Mutating a minibinder against an SseB N-terminal domain-containing protein

The target is the SseB protein N-terminal domain-containing protein from Actinomycetes.

Target sequence: MEEATVTDVLAEAVRTDPSTANQEKLWAATFALERWWFVQRGGPENPQPFVGVHSDKPFLMAFTSAQRAREFAVANGLAGADDEVGVLALTPAGVVAQAPVWLQQGIAAITFDHGTSGFFAPLGNLPAIRSHVLGPA

Starting binder: MKRKEKFELEVNGKKYPVEFTLVVEKFPGQNEDNIQAYVKVGKIKGNALYLDGEVFFEFQKPVSEELEEKLKEKFKEILKKYKEEIEEVLNQ

Backbone model:
């Protein structure tokens, strides 16, 4: 059984009481992660994060751990249970830097931990969220 | 801004108490409208995002397609009810 993580606890706190403080804590913890994990698409020469479709809109589907990304891939038929699942680790800063490119490709939002804690933001807002919770210094 | 809406939905003869907590925020440098809600449907909790005219949910437990569609309709009605307040927050 997978134990609750810091982001799991904070996402539940926000669902219970969506105060500004609780939302700030969730996003601060999310940006404090060293890596955001994605199911890998494409080969090792040109790895790309998996983009899911929700209500006809493409979403980047990030996970707070490699294991959660692998579990998503298996649960959604992207790999068999015994298959090696390719995952891609990107830094939060790297995702923020790449966001304009993905926006031009029509990707609307980013989700975290679909199927468990499940939280999201418009992709274009990641730079502002990062600045707000981490500060300029 | 934060606004609560409570109501009841009936789907297939079953009544569900519903609560939406609409949350609209504007941060310096924000490029997209940030219009979200936190939803309780009976015992099930979830999140909603409004983006590009569409509503997206993440629920902790499965919600039927029929119930989800009614929830989307209700969220759009709530957004229309608070349209002027939302625009004021987003245009700061």

All the structures and binding outcomes here are computed predictions, not measurements.

The first mutant changes the binder by Q30→S and E58→I. Benchmarked against the running best, still the starting design, it ranks far lower for predicted binding. E58, on the binder's fifth strand, hydrogen bonds to target H114. Isoleucine cannot do that, and settles against target H54, F59, T111 and F120. Loop residue S30 gains a hydrogen bond to target N125, so the lost H114 bond is the likelier problem.

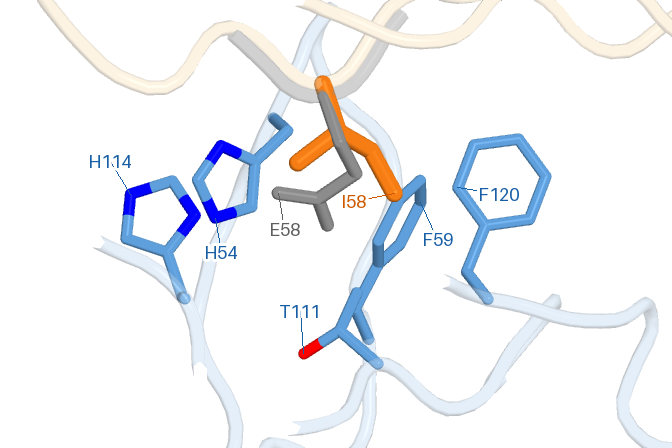
E58→I near target H54, F59, T111, H114 and F120, with the old binder laid onto the new pose, the old side chain gray, the new one orange and target residues blue. Throughout, dashed lines are the polar contacts of just the one model drawn; the text follows the consensus of the predictions, so the two can differ.

F27→Y with A48→D appears highly detrimental to predicted binding. Originally, loop residue F27 rests against target H132, and A48, on the fourth strand, only grazes target F120. The mutant cannot be placed reliably on the target, so there are no new contacts to read. A charge at position 48 might disturb the binder's sheet, but that is a guess.

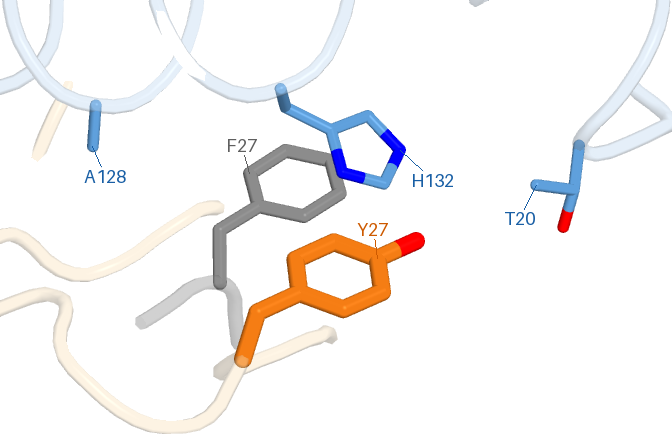
F27→Y, with the mutant laid onto the earlier design's pose, near target T20, A128 and H132.

Next come N31→E, A37→G and Q60→K, and this mutant's predicted binding outperforms the running best. Loop residue K60 trades glutamine's hydrogen bond to target E12 for one to the backbone of target T116, despite lying near the positive target R15. E31 keeps a backbone bond to target N125 but loses the bond to G124, and position 37 has no steady contact either way. These exchanges don't clearly explain the gain. All three mutations are carried forward.

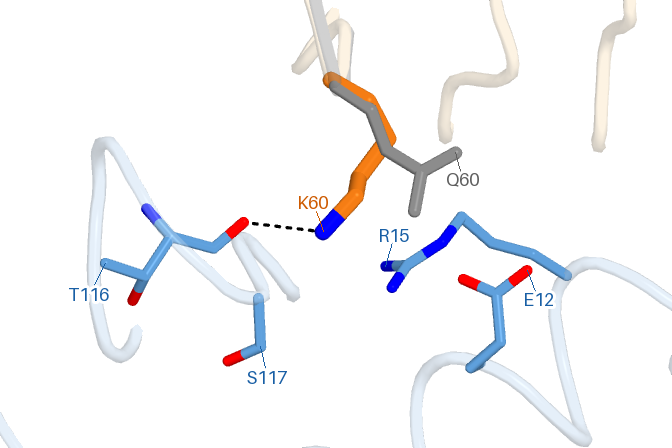
Q60→K with target E12, R15, T116 and S117.

Should E25→Q, F27→Q and K60→I be made, recognition of the target is expected to deteriorate. Q25 preserves a loop hydrogen bond to target T20. However, Q27 loses the ring's contact with target A128 and I129, and I60 stays against target R15 with no way to bond to T116. A nonpolar patch and a backbone carbonyl both lose suitable partners, and either could matter.

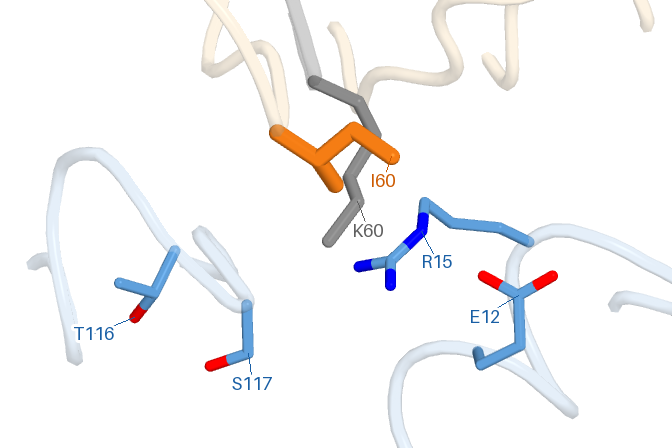
K60→I with target E12, R15, T116 and S117.

With E25→M and E32→R, predicted binding weakens. Methionine swaps the hydrogen bond to target T20 for simple contact with target Q23. In the same binder loop, R32 keeps its backbone bond to target N125 and still touches P122, but no longer nestles against N125. The loop may simply fit less closely.

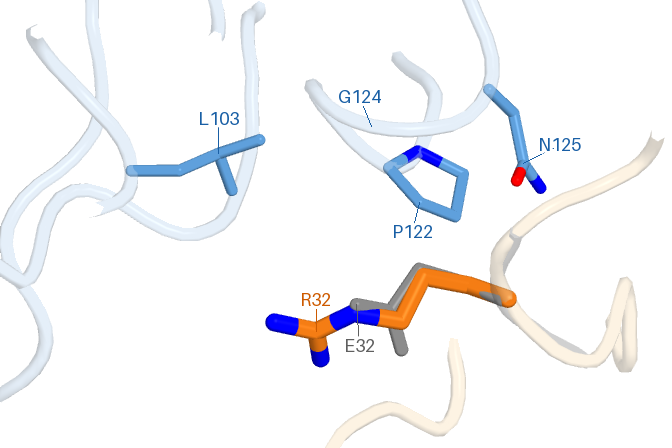
E32→R with target L103, P122, G124 and N125.

Benchmarked against the running best, the Q30→S and F57→H mutant ranks lower for predicted binding. Position 30 only brushes target N125 and A128 with either side chain. F57, on the fifth strand, makes a backbone hydrogen bond to target H54, which H57 loses. Since a backbone bond needs no particular side chain, the phenylalanine may help by holding the strand in place.

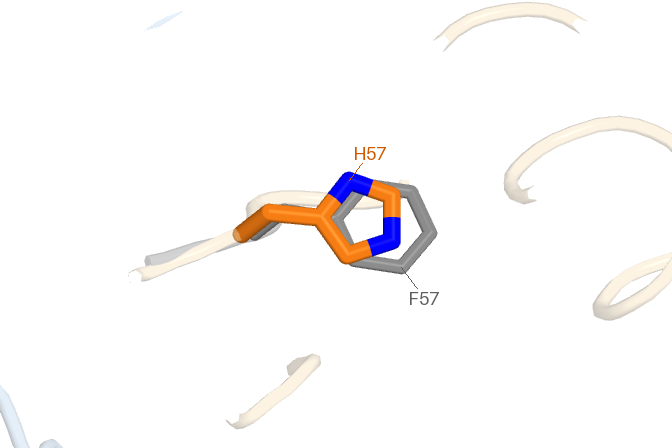
F57→H, with no target residue close enough to be drawn.

The pair E32→S and A48→F appears very damaging to predicted binding. Serine retains the backbone bond to target N125 but loses the side-chain contacts with P122 and N125. F48 hardly reaches target F120, just like alanine. Its bulk buys no interface and could strain the binder's fold, although the two effects can't be separated.

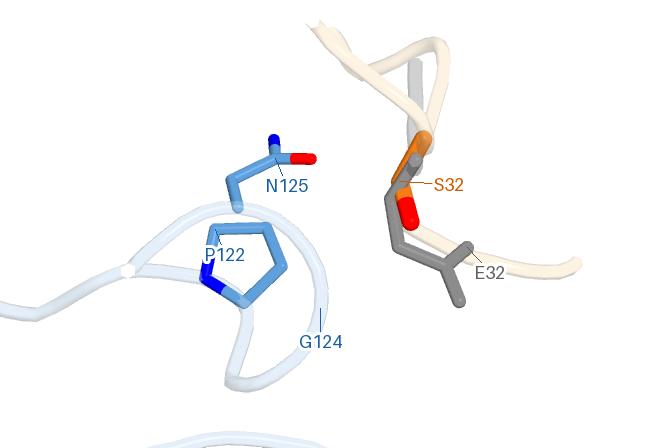
E32→S with target P122, G124 and N125.

For E25→Q with K72→Y, modelled binding underperforms the running best. Q25 this time falls short of a hydrogen bond to target T20. K72, on the binder's helix, bonds to target S55, whereas tyrosine finds no steady partner. The bond between binder F57 and target H54 also goes, suggesting that this edge of the interface loosens.

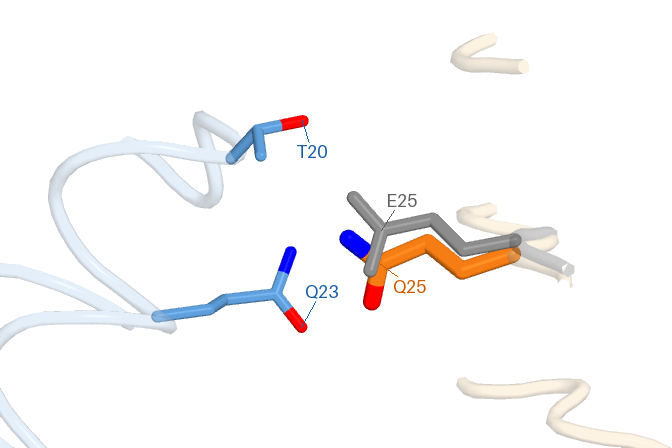
E25→Q with target T20 and Q23.

Should V23→I, F56→I and E58→D be made, predicted recognition will deteriorate sharply. On the second strand, I23 touches target P18 as valine does. On the fifth, I56 keeps target H54 and F59 but loses S55 and K57, which the broad ring covers. D58 still bonds to target H114 and adds the G115 backbone, yet loses F120. Binder F57's backbone bond disappears too, so the smaller side chains probably seat this strand poorly.

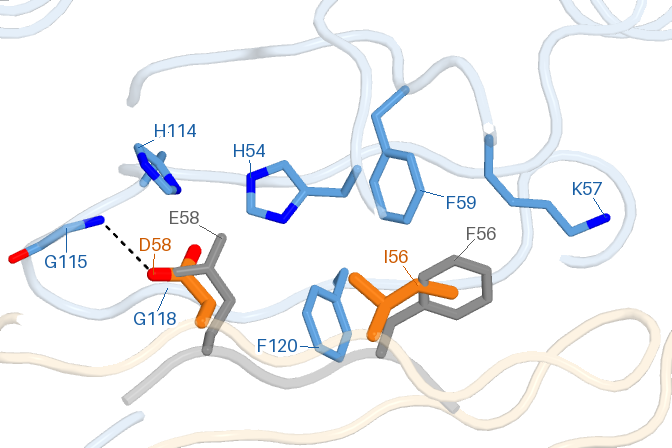
E58→D and F56→I with target H54, K57, F59, H114, G115, G118 and F120.

With Q36→E, N47→F and L49→S, computed binding weakens. E36, on the third strand, loses a hydrogen bond to target Q23. On the fourth strand, F47 spreads onto target A11, V14 and F119 but gives up asparagine's bond to the G118 backbone. S49 keeps target F120 and loses P122. The ring's wider coverage apparently doesn't make up for the other changes.

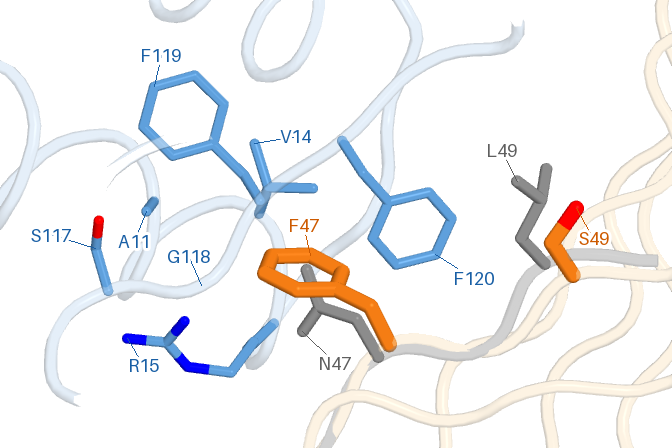
N47→F and L49→S with target A11, V14, R15, S117, G118, F119 and F120.

Measured against nothing but the running best's prediction, the E25→Q and L49→P mutant ranks far lower for binding. Q25 trades the bond to target T20 for contact with Q23. P49 touches target F120 but not P122, and binder N47 loses F120. Proline lacks a backbone NH and suits strands badly, so it may distort this part of the sheet.

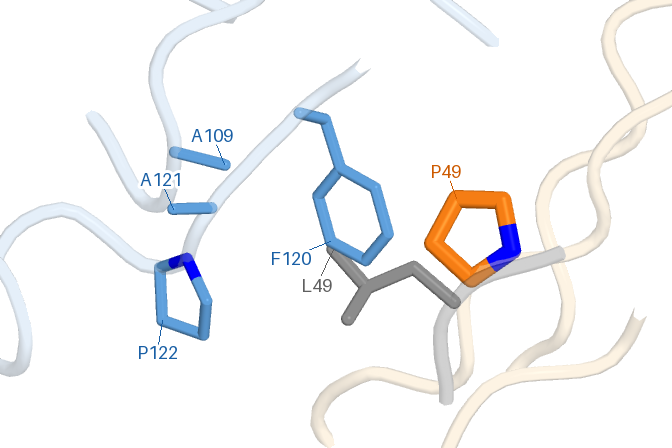
L49→P with target A109, F120, A121 and P122.

Combining E25→D, E31→Y and L49→Q appears strongly detrimental to predicted binding. The shorter D25 loses the bond to target T20, while Y31 adds contact with target L103 and G124. Q49 touches target F120 and P122 just as leucine does. The contacts alone don't explain so large a drop, though a polar amide is plausibly a poor match for those nonpolar rings.

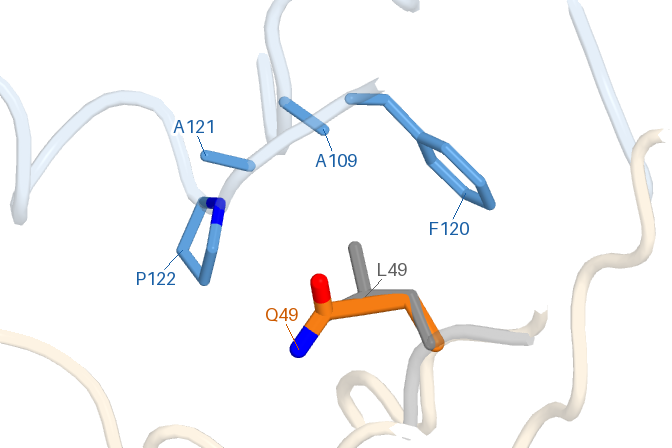
L49→Q with target A109, F120, A121 and P122.

The E25→R and K45→L mutant is predicted to outperform the running best. R25 lies along target T20 and forms a salt bridge with target E24, a charge that glutamate could only repel. L45, on the fourth strand, gives up a salt bridge with target E12 and a hydrogen bond to T16, and leans against R15. Binder V23 also gains target T20 and Q23, and binder K2 bonds to the target P18 backbone. Charge matching and a closer fit may both contribute, and both mutations are kept.

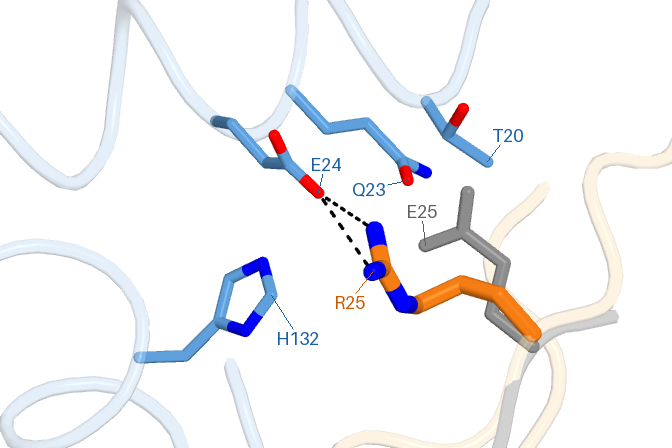
E25→R with target T20, Q23, E24 and H132.

Should E31→N, E58→D and K72→L be made, recognition is predicted to deteriorate greatly. N31 restores the bond to the target G124 backbone. D58 holds target H114 and gains G115, but loses the bond to H54 that glutamate now makes. L72 cannot bond to target S55. The binder thus loosens its hold on neighbouring target residues, and the new contacts of binder K2 and V23 vanish as well.

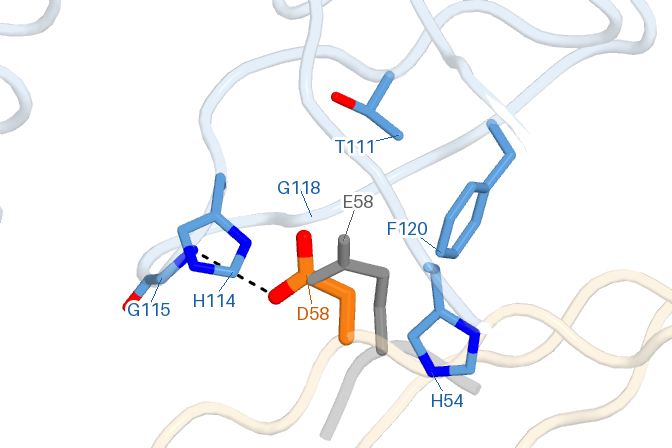
E58→D with target H54, T111, H114, G115, G118 and F120.

With Q36→K and L45→W, predicted binding weakens substantially. K36 bonds to the target F120 backbone, as Q36 does in the running best, and W45 touches target T16 as well as R15. Nothing local accounts for the drop. Binder K2 and V23 again lose their recent gains, so the bulky indole or added charge may shift the binder.

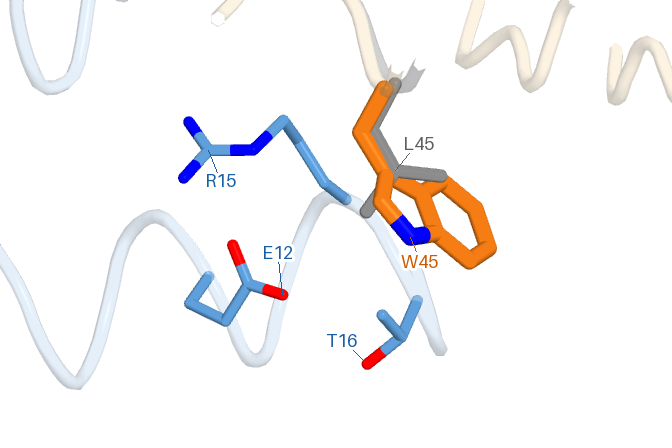
L45→W with target E12, R15 and T16.

Compared with the running best, the E32→N and K60→R mutant ranks much lower for predicted binding. N32 keeps target P122 and the backbone bond to N125, but loses glutamate's contact and hydrogen bond with G124. R60 keeps lysine's contacts and adds a salt bridge with target E12. Position 32 looks the likelier cause, though the K2 and V23 gains disappear here too.

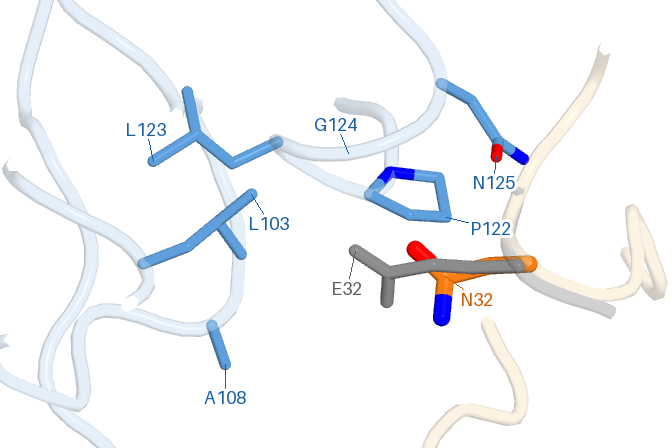
E32→N with target L103, A108, P122, L123, G124 and N125.

F27→Y with E32→I appears beneficial to predicted binding. Y27 covers target A128, I129 and H132, as phenylalanine does. I32 gives up the hydrogen bond to target G124 but lies against P122, G124 and N125 together, keeping the backbone bond to N125. A branched hydrophobic side chain may fit this surface well, although neither mutation is tested alone. Both are carried forward. Tyrosine's tolerance here also points to A48→D as the earlier pair's problem.

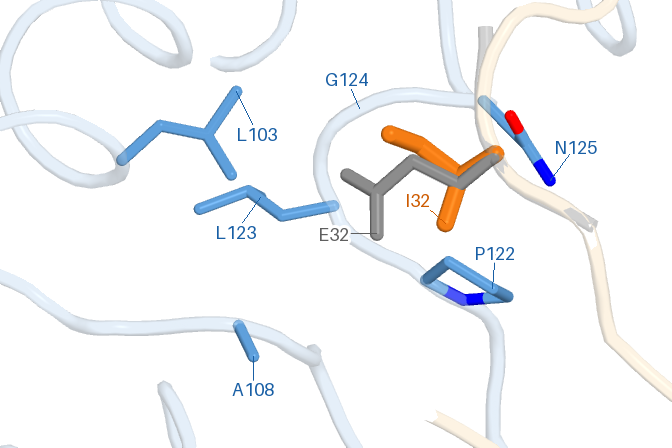
E32→I with target L103, A108, P122, L123, G124 and N125.

With L45→M, F57→W and K72→R, modelled binding falls far below the running best. M45 still touches target R15, and W57 keeps the backbone bond to target H54. R72, however, loses lysine's hydrogen bond to target S55, and the K2 and V23 gains slip away. These conservative-looking swaps may disturb how the binder sits, but the contacts don't single out a cause.

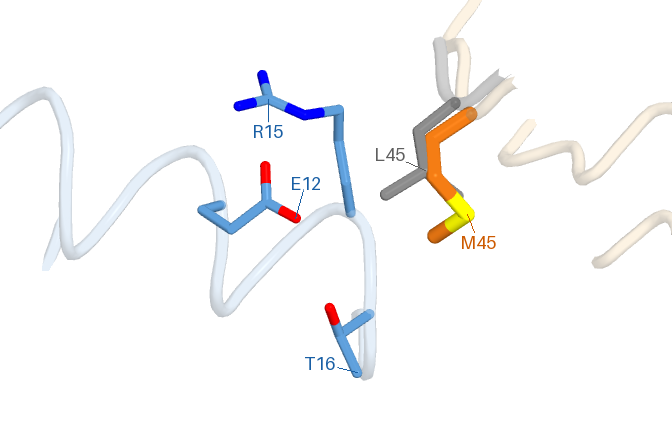
L45→M with target E12, R15 and T16.

Should Y38→M, N47→F and L51→M be made, predicted recognition will deteriorate markedly. Y38, on the third strand, covers target V14, R15 and P18 and hydrogen bonds to Q23, while methionine keeps only R15 and P18. F47 again spreads wider but loses a hydrogen bond, now to target R15. M51 matches leucine's contacts with target A108 and P122. The lost polar bonds and smaller side chain at 38 are plausible causes.

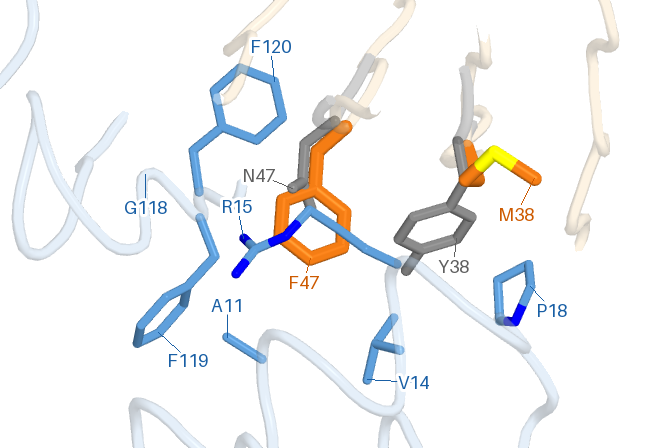
N47→F and Y38→M with target A11, V14, R15, P18, G118, F119 and F120.

The best design overall carries E25→R, F27→Y, N31→E, E32→I, A37→G, K45→L and Q60→K. Its predicted binding is far better than the starting design's, and its interface is modelled with confidence.

Final binder: MKRKEKFELEVNGKKYPVEFTLVVRKYPGQEIDNIQGYVKVGKILGNALYLDGEVFFEFKKPVSEELEEKLKEKFKEILKKYKEEIEEVLNQ

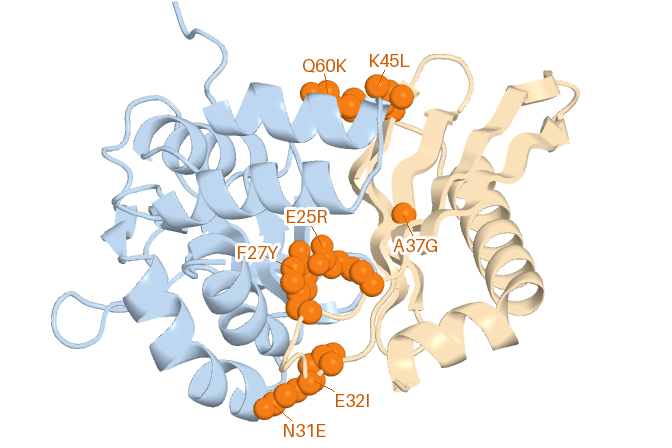
The final complex, with the target pale blue, the binder pale orange and side chains that differ from the start as orange spheres.

Since mutations always come in groups, preferences at single positions are inferences. On the binder's sheet, the predictions favor tyrosine at 38 over target V14, R15 and P18, moderately sized leucine at 45 against R15, hydrogen-bonding asparagine at 47, and leucine at 49 against F120. Around target H54, S55 and H114, they favor phenylalanine at 56 and 57, glutamate's full reach at 58, and lysine at 72. In the loops, they favor a positive side chain at 25 facing target E24, an aromatic ring at 27 over A128, I129 and H132, a branched hydrophobe at 32 beside P122, and lysine at 60 reaching the T116 backbone.

The predictions argue against shortening E58 or removing its polar tip, replacing K72, putting proline or polar residues at 49, adding charge or bulk at 48, and using small polar residues at 32. Large rings at 45 or 47 touch more of the target, but appear only in mutants with weaker predicted binding.